# Binder design notes: GlcG/HbpS family heme-binding protein

The target is a GlcG/HbpS family heme-binding protein from Pseudomonadota.

Target sequence: MMIEHEALYDLIAPYLDRQKAAAAPIAVAICDGHGDLLFFLRMPSVSLHSGVLAQNKAYTAARDRQATQAIGEWSRQSGRMLSYWSDPRFTGFAGGVPLWLQGQVVAAVGISGLSEAQDHELASEIISVLGTYLNR

Starting minibinder sequence: SLVDELSPAQRKVLLVAYMSTAIWAVRIALKKNPDASEEEALKVGLDYLEKRMKAKGFSAESIEEAKRIFSEKYEKWKNKSHKELLKFFFQ

In silico complex, binder last:
């Protein structure tokens, strides 16, 4: 499924406006179903680390086919470390959410800069909009 | 214009995103100024909605219709989640 970059900005811009107005800056990343980056924006006051983390959250959610919140919960509950996975980009910090269409992950969104719960909620909101847009 | 390049479904998704964010703009305005009237805070949301629609090339008629709908439905929408708003708009 092809995702056009102009559409990604159009869908993301209201959420960037919201975070700017709230003085709660973020980094946002969107990747395709393979984890390849399609869109990235880091608001200027957000740390460089948060920018990298947003990208890794999207990547992880796409490749592991689940929200990074669930991965973090699994790690804490099982006592297993994410370092057991062979991919150094994987993260269990909440804020990465995959988009499922017709039984396949076709994209993922990663958010950093807020609390883990808020990052996850915002990523989920963006995924809902993206899913509705793509399922036209 | 830019909006003319979008399908009807794509335009509706953008409008839902704009209205959802306009609700958040009202929430933020009330949080920042707790003594503000609801009418003053609602104006912040209406101004945001208009700004985004103008930038994307919606007609003045479409913008005024969207503002009217937002004003009429705000009380029902103000506490709805984004998923609930999508369901409501696409019924």

All structures and binding outcomes on this page are computed; none has been measured.

## Helix 1 at position 13, against the target's V129, T132 and Y133

The first variant carries the mutation V13T in the binder's helix 1, and the modelled interaction gets stronger. In the starting design, V13 rests against the target's T132 and Y133. T13 keeps both neighbors and also reaches the target's V129, while the hydrogen bond from the binder's Q10 to the target's Y133 drops out. Threonine is close to valine in size but adds a hydroxyl, which probably suits a surface that mixes apolar and polar groups. V13T is carried forward into the parent sequence.

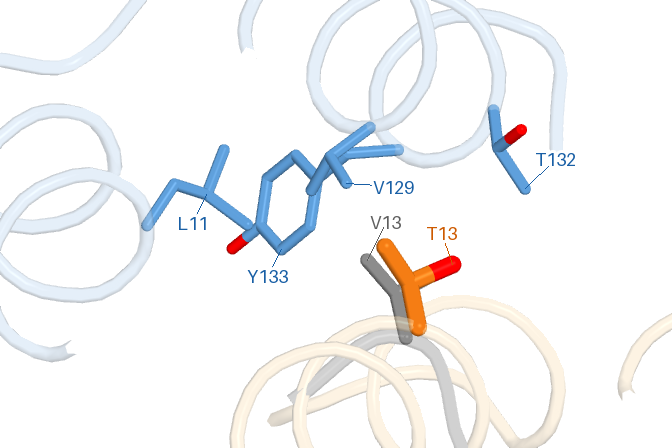
Close-up of V13T, with the old side chain in gray, the new one in orange and the target's L11, V129, T132 and Y133 in blue. Here and below, any dashes link polar atoms that lie close in one sampled model; only those that persist from model to model count as bonds in the text.

## Helices 1 and 2 around the target's D10

The next variant combines L14F in helix 1 with K56E in helix 2, and the calculation strongly disfavors the pair. In the parent sequence, both residues meet the target's D10: L14 lies against it, and K56 forms a salt bridge with it. The model gives no reliable placement for either new side chain. K56E puts a negative charge where a positive one was paired with an aspartate, so repulsion is a likely contributor, but the two mutations are not separated here. The parent sequence is unchanged.

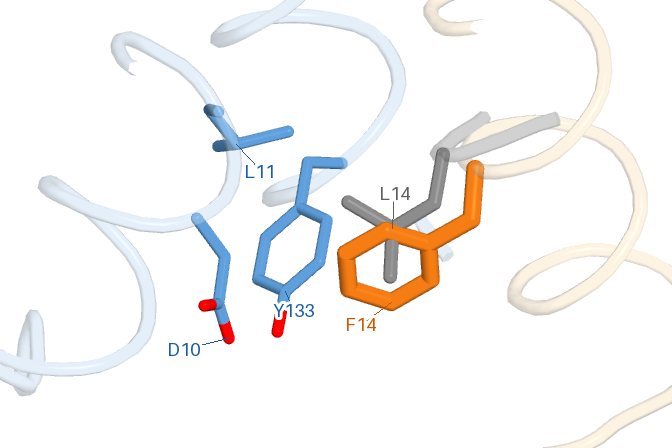
Close-up of L14F laid onto the earlier design's pose, with the target's D10, L11 and Y133.

## Helix 4 beside the target's Y15 and E125

H82K, in helix 4 of the binder, is predicted to be damaging. In the parent sequence, H82 hydrogen-bonds to the target's Y15 and sits against both Y15 and E125. The variant's own contacts cannot be read with confidence. Lysine's positive charge might seem welcome near a glutamate, yet it does not rescue the prediction; the loss of an aromatic ring beside a tyrosine may matter more. H82 stays.

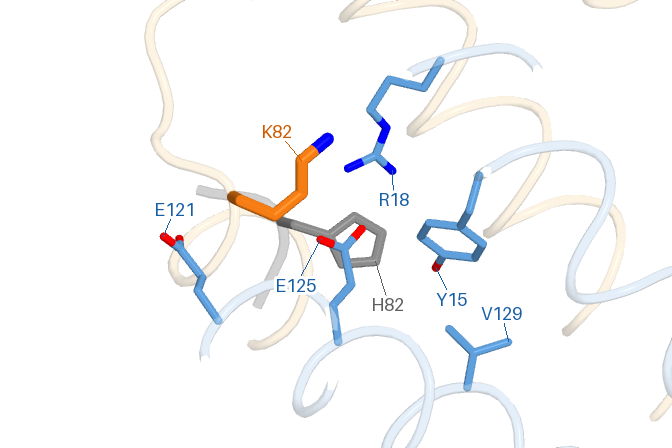
Close-up of H82K, with the target's Y15, R18, E121, E125 and V129.

## The N-terminal side and the face of helix 1

With Q10N in helix 1, the modelled interaction gets weaker. Q10 lies against the target's Y133 in the parent sequence, and the model is unsure where N10 goes. Asparagine has the same amide group on a shorter side chain, so it probably covers less of the tyrosine. Q10 is kept.

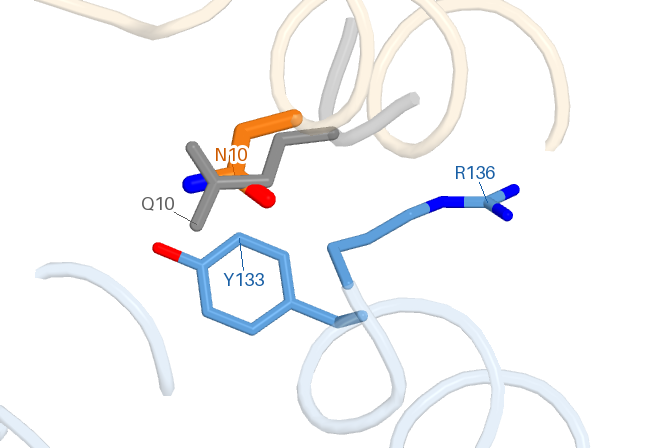
Close-up of Q10N, with the target's Y133 and R136.

Another variant joins L6F, in the loop before helix 1, to W24R, within the helix. This combination is predicted to be highly damaging. L6 only grazes the target's Y133 in the parent sequence, whereas W24 covers the target's R18. Neither replacement has a dependable predicted position. W24R sets one positive charge near another and gives up a broad aromatic surface, a plausible source of trouble, though L6F may share the blame. Both mutations are dropped.

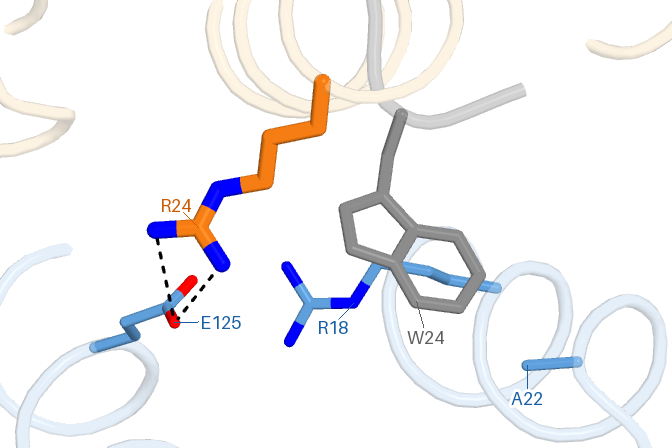
Close-up of W24R, with the target's R18, A22 and E125.

The variant with S7K and F90W touches two distant parts of the chain, the N-terminal loop and helix 4. Its modelled interaction is weaker than the parent's. S7 has no steady contact with the target, and F90 sits against the target's T132. Since the new interface is not resolved with confidence, the contacts do not explain the result or show which mutation drives it. The parent sequence keeps S7 and F90.

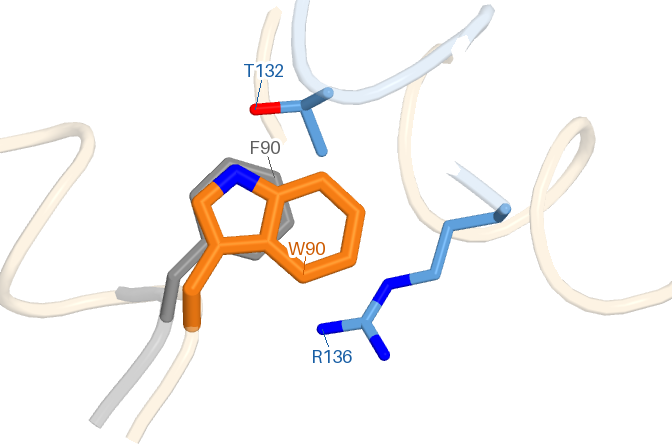
Close-up of F90W, with the target's T132 and R136.

## Position 13 again, with its neighbor on helix 4

T13D is strongly disfavored by the calculation. The parent's T13 touches the target's V129, T132 and Y133, but the contacts of D13 remain uncertain. Aspartate is similar in size to threonine, so the likelier problem is its charge, which gains nothing from an apolar neighbor such as V129. T13 remains in place.

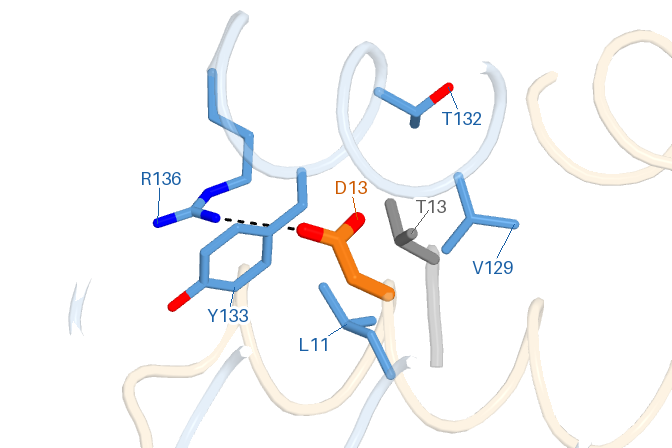
Close-up of T13D, with the target's L11, V129, T132, Y133 and R136.

A further variant pairs T13I with L86M on helix 4, and the calculation disfavors it, though less severely than T13D. Both parent residues touch the target's V129, and T13 also meets T132 and Y133. The model does not settle the new arrangement. Isoleucine is larger than threonine and lacks its hydroxyl, which may be a poor exchange here, but L86M changes the same neighborhood and its share is unknown. Neither mutation is carried forward.

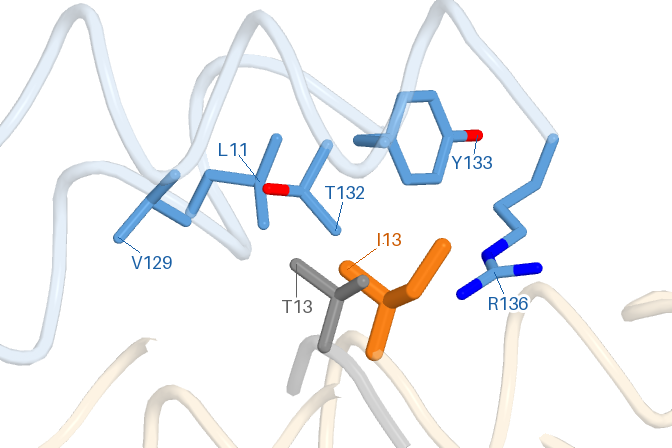
Close-up of T13I, with the target's L11, V129, T132, Y133 and R136.

## Position 21, against the target's P14 and R18

T21I, further along helix 1, is predicted to be severely damaging. The parent's T21 sits against the target's P14 and R18, while the pose of I21 is not trustworthy enough to interpret. The added bulk of isoleucine may be hard to accommodate at this spot. T21 stays in the parent sequence.

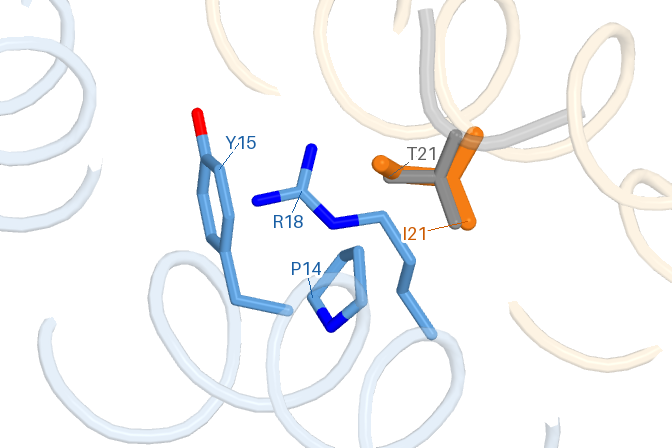
Close-up of T21I, with the target's P14, Y15 and R18.

T21Y makes the modelled interaction much weaker. It replaces the same residue beside the target's P14 and R18, and again the model offers no firm view of the new contacts. Tyrosine is far larger than threonine, so crowding is a reasonable inference. The mutation is not kept.

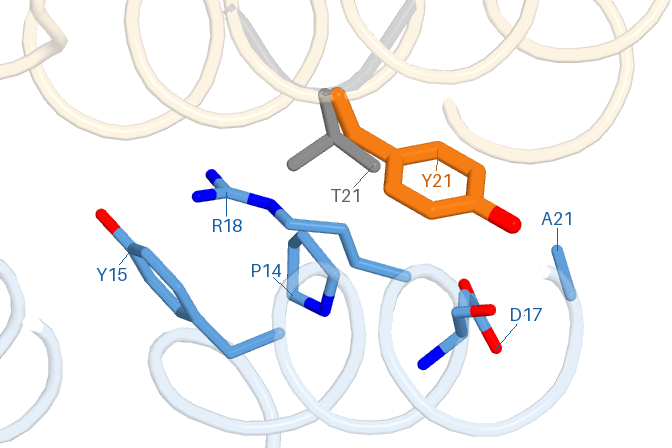
Close-up of T21Y laid onto the earlier design's pose, with the target's P14, Y15, D17, R18 and A21.

## The start of helix 1, near the target's R136

A9Y is predicted to be tolerated, with essentially no change in the modelled interaction. A9 touches the target's R136; Y9 keeps that contact and adds one with the target's T132. The extra aromatic surface evidently brings no net predicted benefit, and the contacts alone do not say what offsets it. The parent sequence retains A9.

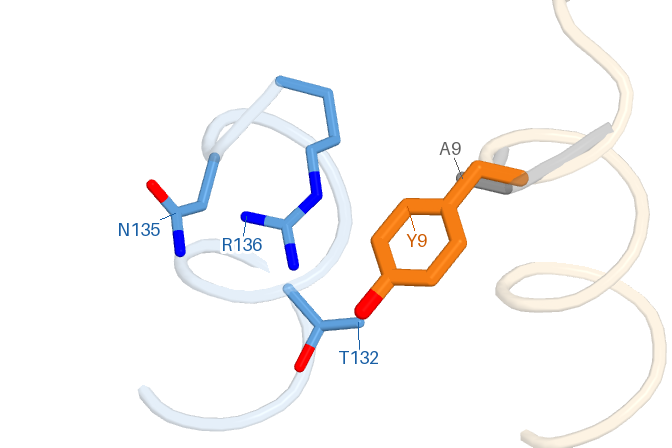
Close-up of A9Y, with the target's T132, N135 and R136.

## Position 82 again, beside the target's Y15

H82R is disfavored by the calculation. As before, the residue being replaced hydrogen-bonds to the target's Y15 and lies against Y15 and E125, and the replacement has no well-defined position. Arginine, like lysine, is longer than histidine, positively charged and without an aromatic ring, which fits the idea that the ring is useful next to Y15. H82 is kept.

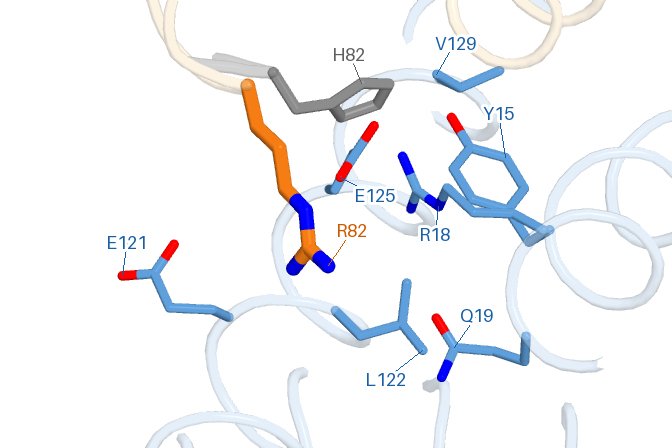
Close-up of H82R, with the target's Y15, R18, Q19, E121, L122, E125 and V129.

## Along helix 1, from the target's D10 to its A21

The double mutation L14I and T21D is predicted to be very damaging. L14 meets the target's D10 in the parent sequence, while T21 meets P14 and R18. The variant's contacts are too uncertain to read. Aspartate could in principle attract the target's R18, but any such benefit does not save the combination, and nothing here divides the loss between the two mutations. The parent sequence stands.

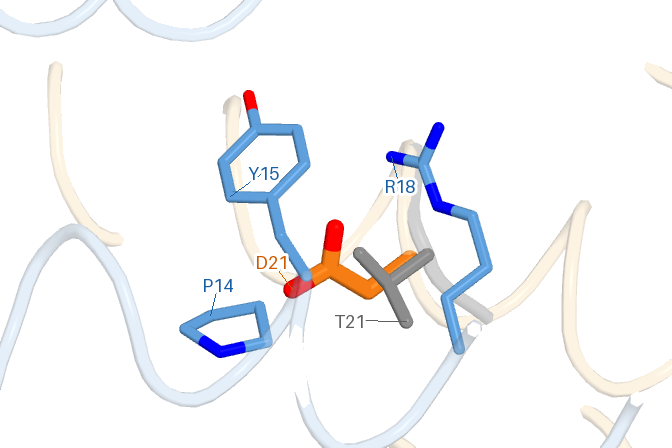
Close-up of T21D laid onto the earlier design's pose, with the target's P14, Y15 and R18.

The variant with T21V and A25Y, one helical turn apart, has a much stronger modelled interaction. V21 keeps the contacts with the target's P14 and R18 and adds Y15. Y25 lies against the target's A21, where the binder's A25 made no steady contact. Nearby, the binder's A17 now meets Y15 and W24 meets A21, while I28 loses its contacts with A21 and A22. The likely benefit is more apolar and aromatic cover over this stretch, but the two mutations arrive together and cannot be credited separately. Both enter the parent sequence.

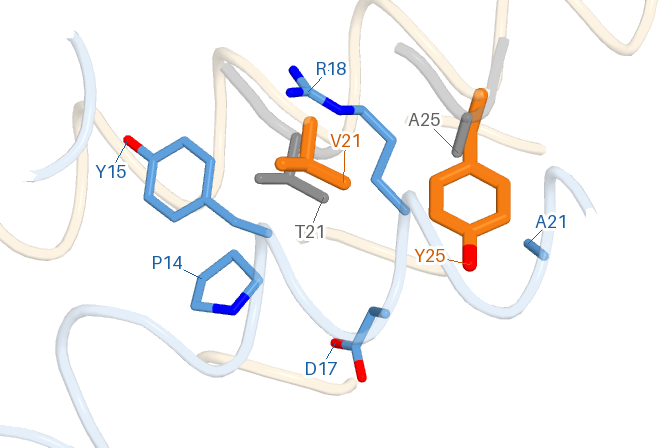
Close-up of T21V and A25Y, with the target's P14, Y15, D17, R18 and A21.

T13V and L14M, adjacent in helix 1, together make the modelled interaction weaker. V13 retains every contact of T13, with the target's V129, T132 and Y133. M14 still touches the target's D10 but loses L11. The lost hydroxyl at position 13 may count, in line with the earlier V13T result, although L14M could be equally responsible. T13 and L14 remain.

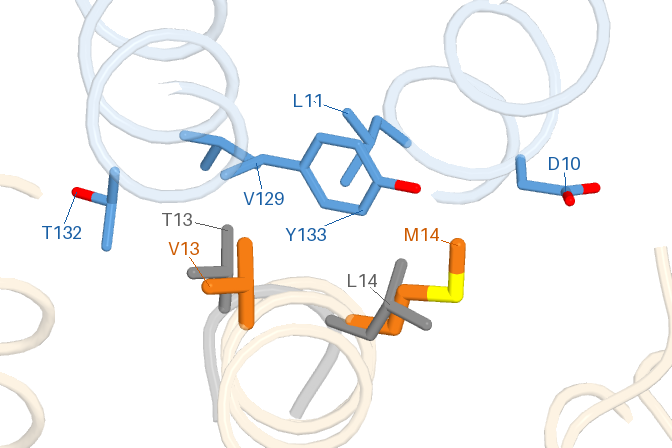
Close-up of T13V and L14M, with the target's D10, L11, V129, T132 and Y133.

## Helix 2, against the target's D17

The variant with A9G in helix 1 and R52F in helix 2 is strongly disfavored by the calculation. Position 9 makes only marginal contact with the target's R136 before and after. R52 has a salt bridge with the target's D17 and lies against A13; F52 touches P14 and D17 instead. The binder's K51 picks up a salt bridge with D17 and Y25 hydrogen-bonds to it, but Y48 loses its hydrogen bond and contact there, and A17 loses Y15. Phenylalanine cannot replace arginine's charge, a probable part of the cost, though A9G is not ruled out. Neither mutation is kept.

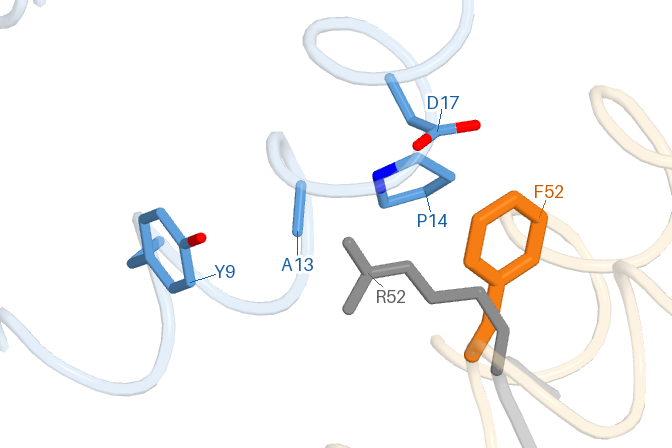
Close-up of R52F, with the target's Y9, A13, P14 and D17.

## The resulting design

The best predicted design is the parent sequence with T13, V21 and Y25, and its modelled interaction is much stronger than that of the starting design.

Final binder sequence: SLVDELSPAQRKTLLVAYMSVAIWYVRIALKKNPDASEEEALKVGLDYLEKRMKAKGFSAESIEEAKRIFSEKYEKWKNKSHKELLKFFFQ

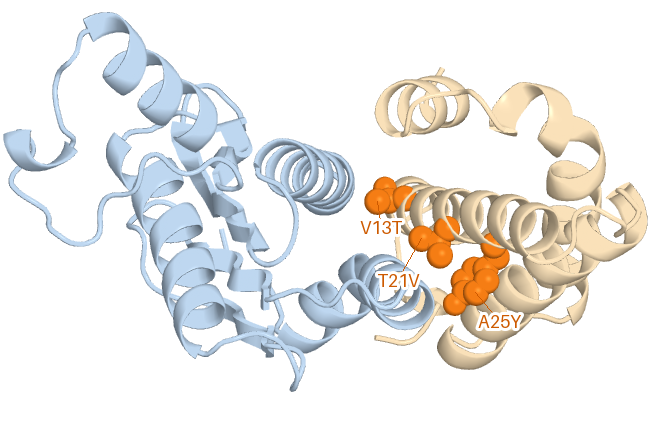
The whole final complex, with the target in pale blue, the binder in pale orange and the side chains that differ from the start as orange spheres.

## What this target wants from a binder

The predictions favor a helix 1 that supplies most of the contact surface. Position 13 does best with a small, uncharged side chain carrying a hydroxyl: threonine beats valine directly, and aspartate is clearly poor. Position 21 favors something compact. Isoleucine and tyrosine both fail there alone, while valine succeeds only in company with Y25, so its own value is unproven. Q10 is preferable to the shorter asparagine beside the target's Y133.

Charge should complement the target's acidic residues. K56 faces D10 and R52 faces D17, and losing either positive charge accompanies a large predicted loss, though always alongside another mutation. W24 covers R18, where a positive replacement looks unwise with the same reservation. L14 is best left alone for now, since no variant that changes it does well, but none tests it by itself.

On helix 4, H82 is the clearest requirement: both lysine and arginine weaken the prediction, so a positive charge is no substitute for histidine beside Y15. Position 9 matters less, as tyrosine there changes almost nothing.